Nanobody design against PRTRC system protein C

A loop phenylalanine, followed directly by a proline, marked the chosen site on PRTRC system protein C from Azohydromonas. The site also took in the preceding stretch of loop and a helical segment carrying a histidine and neighboring glutamates. All structures and outcomes described here were computed, and none was measured in an experiment.

Target sequence, possibly one domain of the protein: MAIEVKPIQRRFFYNGVQLADFPGLDAKGVRDMHAEEISELASAEVVYGEITDGVQEITFRRAVETKG

Starting nanobody: QVQLVESGGGLVQAGGSLRLACIASGRGPRFALVAWFRQAPGKEREFVAAIIWFIGETYYGESVKGRFTISRDNAKNTVYLQMNRLKPEDTAVYFCAAVRGGYLEPRNEDRYKFWGQGTQVTVSS

Computed backbone of the complex, before any changes:
Amino acid sequence: MAIEVKPIQRRFFYNGVQLADFPGLDAKGVRDMHAEEISELASAEVVYGEITDGVQEITFRRAVETKG
Amino acid sequence: QVQLVESGGGLVQAGGSLRLACIASGRGPRFALVAWFRQAPGKEREFVAAIIWFIGETYYGESVKGRFTISRDNAKNTVYLQMNRLKPEDTAVYFCAAVRGGYLEPRNEDRYKFWGQGTQVTVSS
């Protein structure tokens, strides 16, 4: 009996817009590839979503906090 | 410095086929998105097809859907456009375009940062 294990797909987002995956890179590596076109991504946080139906949504978020 | 070079253009009779190739030269950048656009004389540039390089997902303009196929060959660092059942209205200069990252908007020509010089495709009746 063989059970096929399908790889988890990743989808990357910034500001609600999808960015392309770069298989073989971790999420920070993918962020850095996109930072050439979207420079503020170079310092963005990586927020890992839950896996739903074999897909993990990964969101980049600017880590900006202002003390009041 | 990266250059995109198109090839495979030419003159073909209506109903015929051509295969265009787009080859990236220079030090090995990996593109996230590669596309073909075309421009006929006196018209605005039109989206033809795009491919997300690493996962192979493809997108087509409505006027070419079902007739054109975009594909890639990792070993040759090449993207192809197979054009079947060509019509005179397919006559245009075909441009290869690419970008290394950013927002995934395959139909938006403003997202593409690297452009080839274009190859002429002429379809005679």

Numbering runs sequentially along each chain, without an antibody scheme. In the starting model, the nanobody's CDR1 and CDR2 met the target around Phe22, while CDR3 reached from the loop around Gln18 to the helix at Glu36 and Glu37. Each candidate was made by mutating the current lead, initially the starting nanobody, and was compared with it.

1. Ile55 in CDR2, which had no lasting contact with the target, was mutated to Gly. Predicted affinity turned out much higher, and this candidate became the current lead. Gly55 made no lasting contact either, so direct interactions did not explain the gain. Glycine allows backbone angles that isoleucine resists, and it may have let the loop settle better around the adjacent Phe54.

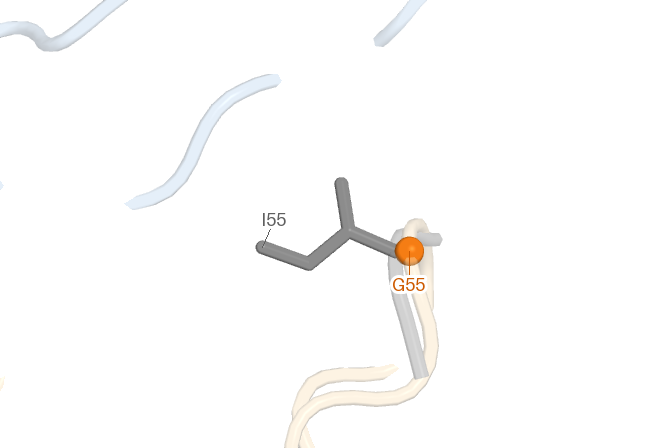
Ile55 to Gly, with no target residue near enough to draw; close-ups show the old side chain in gray, the new one in orange and target residues in blue. Here and below, any dashes link polar atoms that lie close in one sampled model; the text follows the consensus of the predictions, so the two can differ.

2. Phe54 in CDR2 lay against the target's Phe22 and Pro23 and was changed to Leu. The mutation was likely about neutral for binding in the model, and the lead was kept. Leu54 reached the same residues, suggesting that an aliphatic side chain could cover this nonpolar patch in this background.

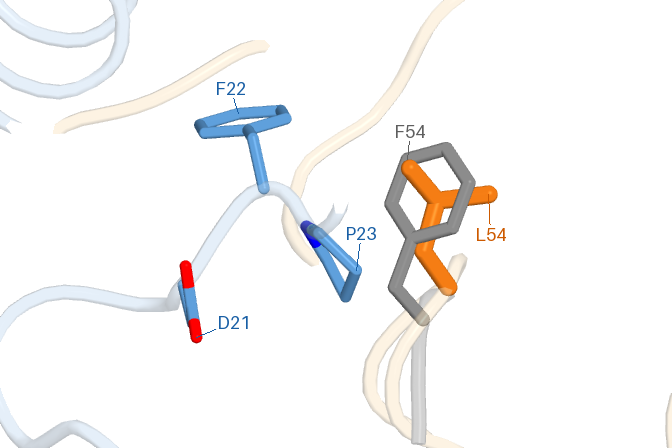
Phe54 to Leu, beside the target's Asp21, Phe22 and Pro23.

3. Ile52 to Phe in CDR2 was combined with Gly101 to Asp in CDR3. Ile52 had grazed the target's Ala20, and Gly101 its His34 and Glu37. The computed binding call was a large loss, and the pair was dropped. The complex could not be modelled with confidence. A bulkier ring might have crowded CDR2, or the aspartate might have been repelled by the target's glutamates, but the effects could not be separated.

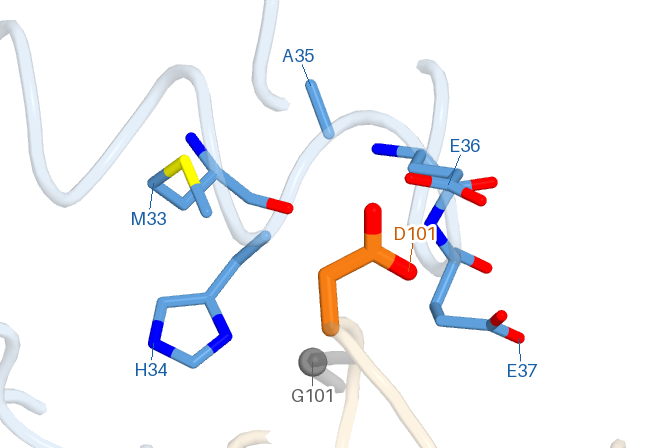
Gly101 to Asp, overlaid on the lead's pose, with the target's Met33 through Glu37.

4. Val99 in CDR3, which rested against the target's Glu37, was mutated to Leu. Modelled affinity came out much lower, and the lead stood. Despite its greater length, Leu99 kept no stable contact with the target. The compact, beta-branched valine probably fitted the base of CDR3 in a way that leucine could not.

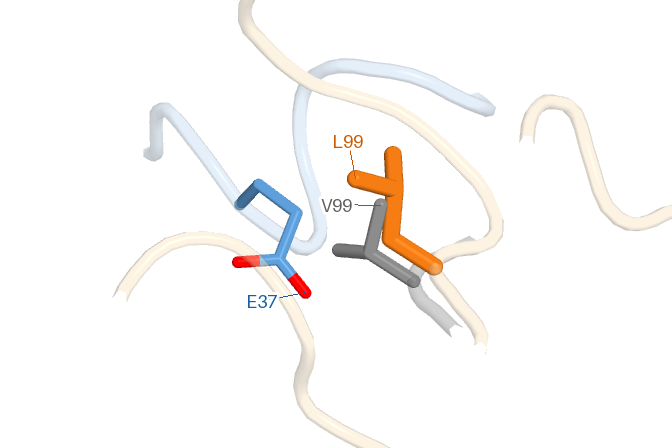
Val99 to Leu, near the target's Glu37.

5. Leu104 in CDR3 was changed to Arg. The leucine had lain against the target's Gln18, and the backbones of the two residues had been hydrogen bonded. The mutation was predicted to be strongly detrimental to binding and was discarded. No reliable binding arrangement emerged. A long, charged side chain may have been hard to accommodate where the backbones came so close.

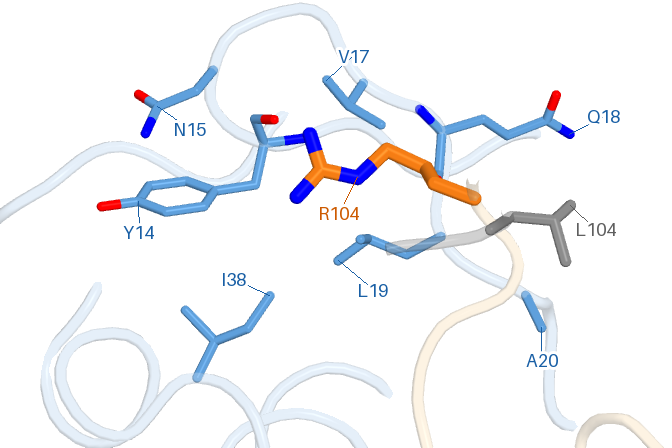
Leu104 to Arg, overlaid on the lead's pose, with target residues including Val17, Gln18, Leu19 and Ala20.

6. Arg107 to Tyr and Asp110 to Ser were made together in CDR3, at positions with no persistent target contact. The predicted binding call was essentially no change, so the current lead remained. The new residues also stayed clear of the target, which may explain why this exchange of charged side chains for neutral ones was tolerated.

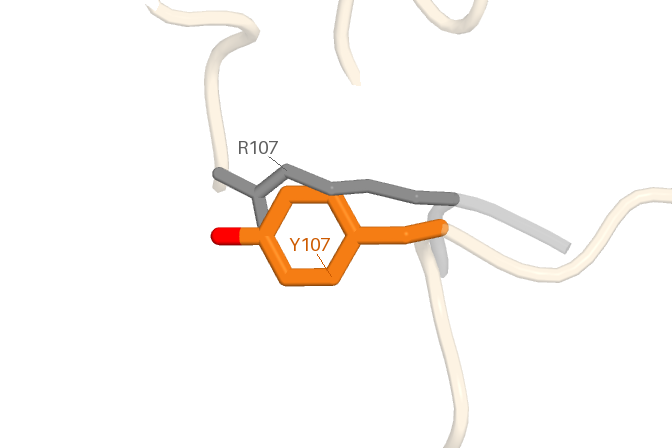
Arg107 to Tyr, with no target residue within drawing range.

7. Ala32 to Gly in CDR1 was paired with Leu104 to Trp. Ala32 had touched the target's Phe22, and Leu104 had held its Gln18 through side chain and backbone. Expected affinity fell sharply, and neither mutation was kept. The nanobody's placement became uncertain. Losing the methyl group beside Phe22 and adding a bulky indole beside Gln18 were both plausible causes.

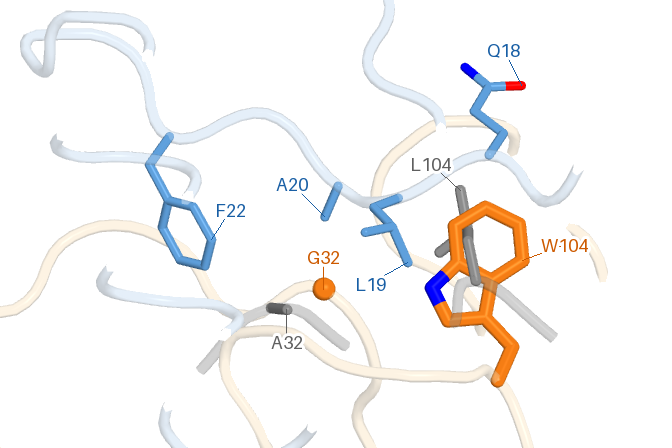
Leu104 to Trp and Ala32 to Gly, with the target's Gln18, Leu19, Ala20 and Phe22.

8. Leu104, the partner of the target's Gln18, was mutated to Val alone. The model rated this as highly detrimental to binding, and the lead was retained. Again there was no trustworthy pose. Valine is nonpolar too, but is shorter and branches next to the backbone, so hydrophobic character by itself seemed insufficient here.

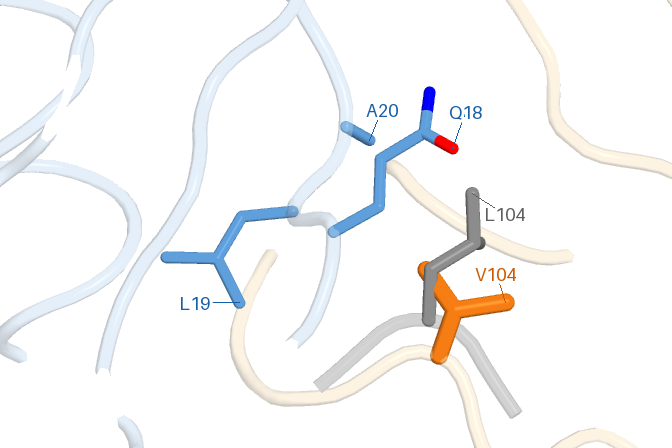
Leu104 to Val, beside the target's Gln18, Leu19 and Ala20.

9. Arg30 in CDR1, which leaned on the target's Met33 in the current lead, was changed to Ala. The modelled binding call was a large loss, and the candidate was set aside. Ala30 fell out of contact, and the backbone hydrogen bond between the nanobody's Leu104 and the target's Gln18 also disappeared. The long arginine side chain may have steadied the whole binding orientation through its contact with the methionine.

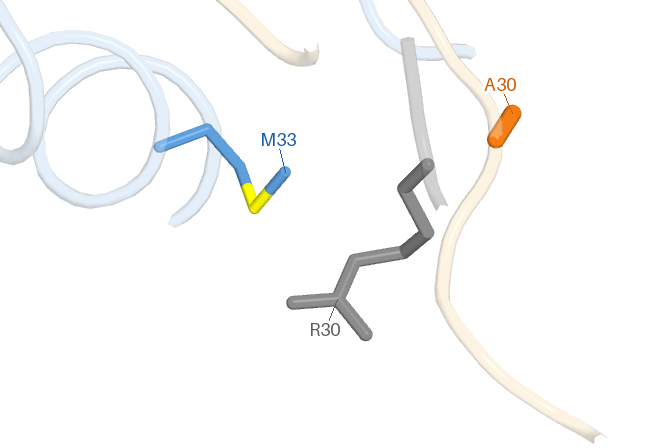
Arg30 to Ala, near the target's Met33.

10. Arg100 in CDR3 lay along the target's Glu36 and formed a salt bridge with it. After mutation to Asn, predicted affinity turned out lower, and the lead stayed in place. Asn100 only brushed the target's Phe22 and Glu36. Being short and neutral, it could not replace the charge pairing, which probably accounted for the loss.

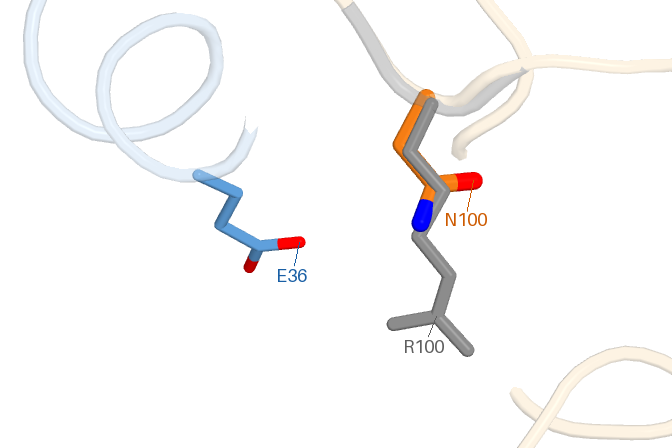
Arg100 to Asn, near the target's Glu36.

11. The same Arg100, salt bridged to the target's Glu36, was mutated to Pro. This was expected to be severely detrimental to binding and was not carried forward. The model gave no dependable complex. Like asparagine, proline removed the charge, but it also restricts the backbone and lacks an amide hydrogen, so it may have distorted CDR3 as well.

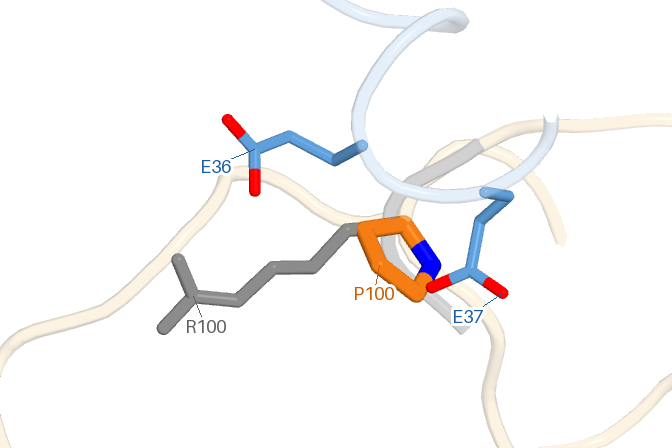
Arg100 to Pro, with the target's Glu36 and Glu37.

12. Gly101, in light contact with the target's His34 and Glu37, was changed to Ser. The computed binding call was a loss, and the lead was unchanged. Yet Ser101 hydrogen bonded to the backbone of the target's Met33 and pressed against His34, while the nanobody's Leu104 gained contact with the target's Ala20. These added contacts did not explain the result. The loop may have needed glycine's flexibility or small size, which would also fit the earlier candidate carrying Asp101.

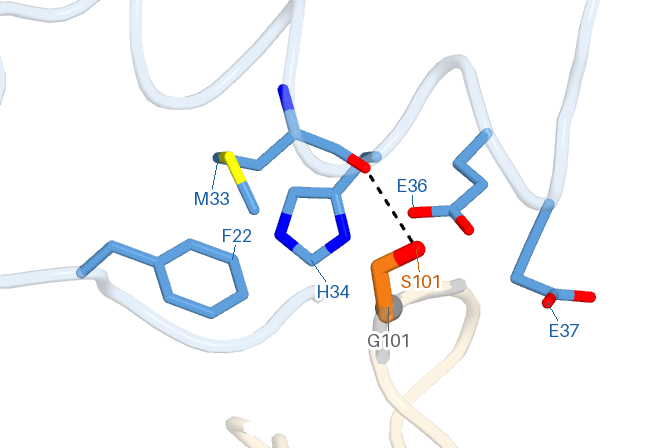
Gly101 to Ser, with the target's Phe22, Met33, His34, Glu36 and Glu37.

13. Leu104, with its side chain and backbone contacts to the target's Gln18, was mutated to Met. Computed affinity came out far lower, and the mutation was rejected. Met104 lost the Gln18 interactions and only skimmed the target's Ala20, and the nanobody's Arg30 parted from the target's Met33. Since even a nonpolar residue of similar size did not substitute, leucine's particular branched shape probably held the backbone in position to hydrogen bond.

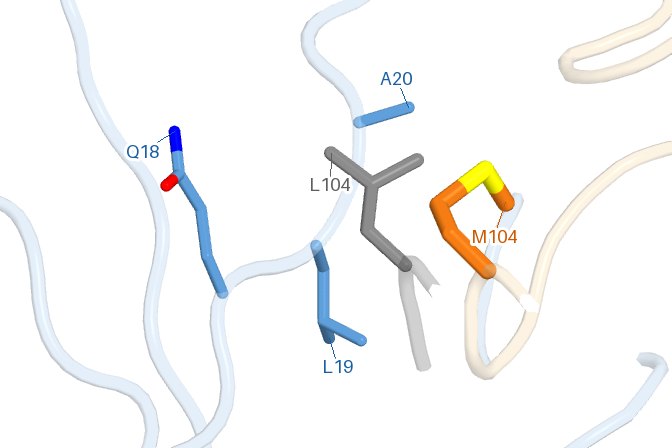
Leu104 to Met, beside the target's Gln18, Leu19 and Ala20.

14. Phe54 to Met, Tyr103 to Val and Leu104 to Thr were made together. On the target, Phe54 had covered Phe22 and Pro23, Tyr103 had nestled among Tyr14, Val17 and Ile38, and Leu104 had paired with Gln18. The set was predicted to be very detrimental to binding and was dropped. No convincing pose was found. Removing the tyrosine ring could have left a nonpolar pocket unfilled, but the earlier results suggested that replacing Leu104 might have been enough alone.

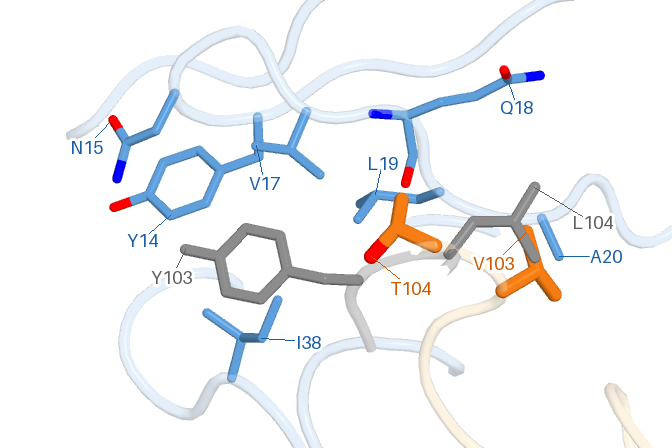
Tyr103 to Val and Leu104 to Thr, overlaid on the lead's pose, with target residues including Tyr14, Val17, Gln18 and Ile38.

15. Phe31 to Leu in CDR1 was combined with Ile52 to Leu in CDR2. Phe31 had made marginal contact with the target's Phe22, and Ile52 with its Ala20. The predicted binding call was a gain, and the candidate became the current lead, keeping Gly55. Both leucines made the same faint contacts as before, leaving the gain unexplained at the interface. One or both may have improved packing within the nanobody's loops.

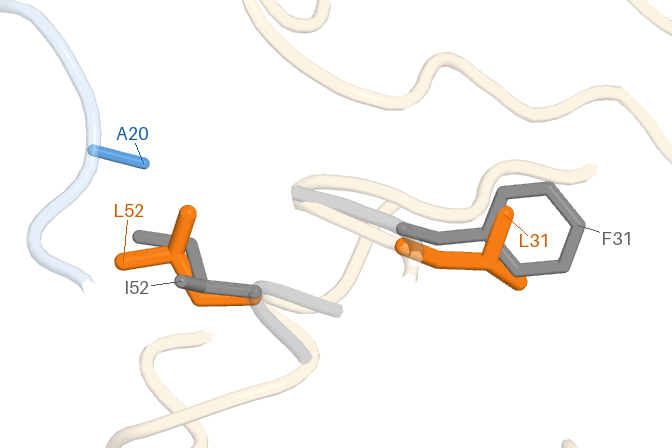
Phe31 to Leu and Ile52 to Leu, with the target's Ala20.

16. Phe54, still against the target's Phe22 and Pro23, was mutated to Leu in this new lead. Modelled affinity turned out lower, and Phe54 was retained. Leu54 touched the same residues, as it had in candidate 2, where the mutation was neutral. The contacts did not explain the difference, but the broader aromatic ring may have mattered more once positions 31 and 52 had changed.

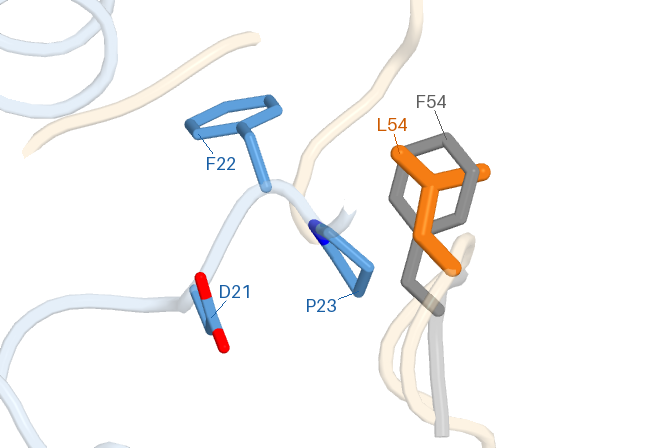
Phe54 to Leu, shown with the target's Asp21, Phe22 and Pro23.

17. Phe54 to Leu was paired with Asn108 to Asp in CDR3. Phe54 had contacted the target's Phe22 and Pro23, whereas Asn108 had no lasting partner on the target. The pair was likely to be strongly detrimental to binding, according to the model, and was discarded. Leu54 kept those contacts, and Asp108 gained none. The drop exceeded that for Leu54 alone, suggesting that Asp108 added an indirect cost in this background.

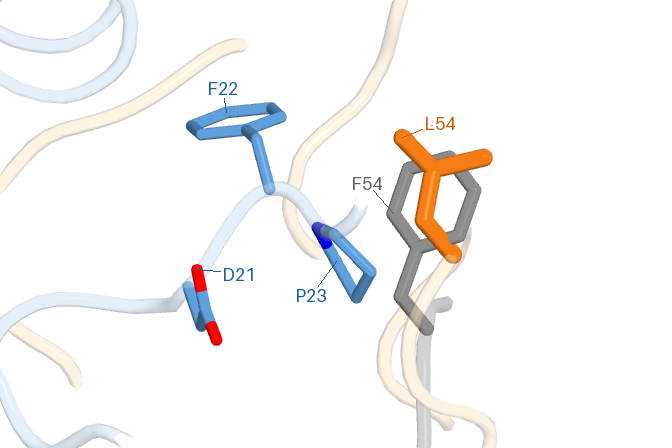
Phe54 to Leu in the two-mutation candidate, with the target's Asp21, Phe22 and Pro23.

18. Lys113, near the end of CDR3, rested against the target's Glu37 and was changed to Pro. The computed binding call was a large loss, and the lead held. Pro113 hardly reached Glu37. The mutation removed a long, positive side chain beside an acidic residue and constrained the loop's base, and either could have contributed.

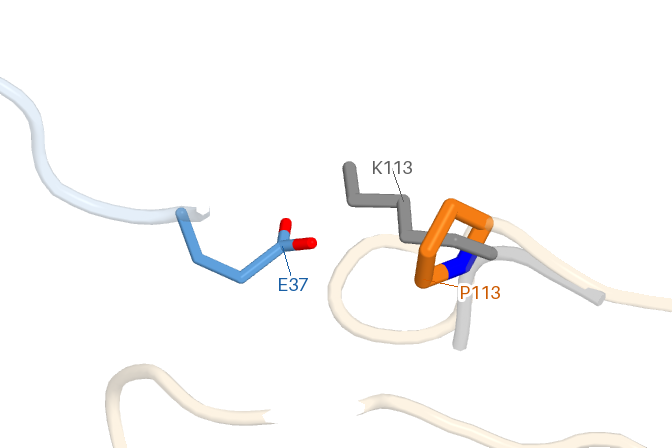
Lys113 to Pro, near the target's Glu37.

19. Pro29 to Ser in CDR1 was combined with Glu105 to Ile and Asn108 to Asp in CDR3. Only Glu105 had touched the target, lightly, at Val17. Predicted affinity turned out higher, and the candidate became the current lead. Ile105 now sat firmly against Val17, while Ser29 and Asp108 stayed out of contact. Placing a nonpolar side chain against valine in place of a carboxylate was a plausible reason, although no candidate isolated it. Asp108 had also appeared in a losing candidate, so its own contribution remained unclear.

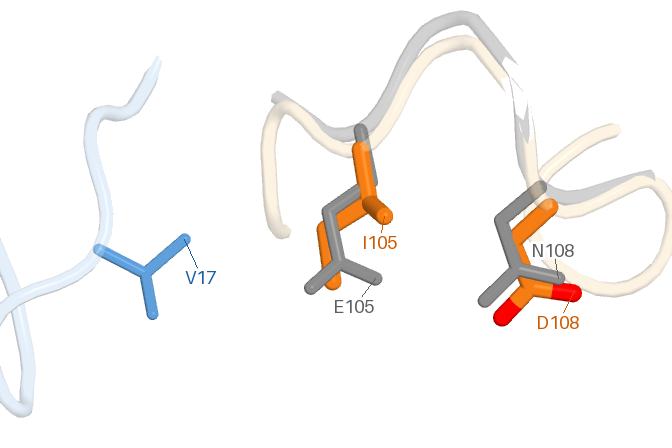
Glu105 to Ile and Asn108 to Asp, with the target's Val17.

Candidate 19 was the best design overall, with a confidently modelled interface and much stronger predicted binding than the starting nanobody. It carried Pro29 to Ser, Phe31 to Leu, Ile52 to Leu, Ile55 to Gly, Glu105 to Ile and Asn108 to Asp.

Final nanobody: QVQLVESGGGLVQAGGSLRLACIASGRGSRLALVAWFRQAPGKEREFVAAILWFGGETYYGESVKGRFTISRDNAKNTVYLQMNRLKPEDTAVYFCAAVRGGYLIPRDEDRYKFWGQGTQVTVSS

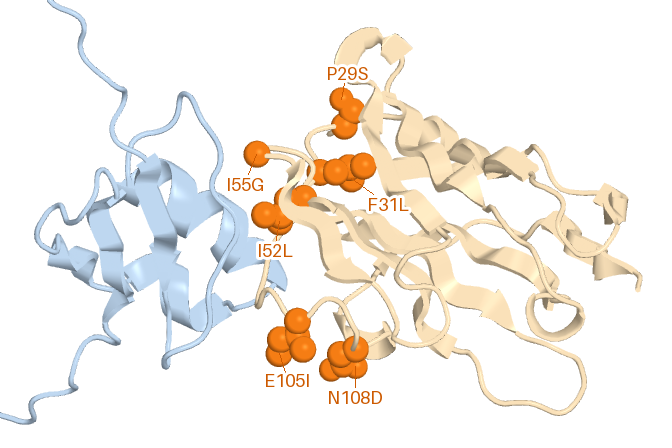
The final complex, with the target in pale blue, the nanobody in pale orange and side chains that differ from the start as orange spheres.

Along the target's loop, the predictions favored leucine at nanobody position 104, with its backbone hydrogen bonded to the target's Gln18. Beside it, the final design placed Tyr103 among the target's Tyr14, Val17 and Ile38, with a hydrogen bond to Asn15, and the nonpolar Ile105 against Val17. The target's Phe22 was met by the nanobody's Arg30, Ala32 and Phe54. The long Arg30, which also reached the target's Met33, was preferred to alanine, and an aromatic ring at 54 was the safer choice.

At the target's helix, the predictions favored a positive Arg100 opposite Glu36, and a compact Val99 and long Lys113 against Glu37. They also preferred glycine at nanobody position 101, next to Gly102, whose backbone hydrogen bonded to the target's His34. They argued against replacing Leu104, even conservatively, enlarging positions 99 or 101, or putting proline at 100 or 113. The predicted gains came from keeping these anchors and changing their neighbors, most clearly with glycine at position 55.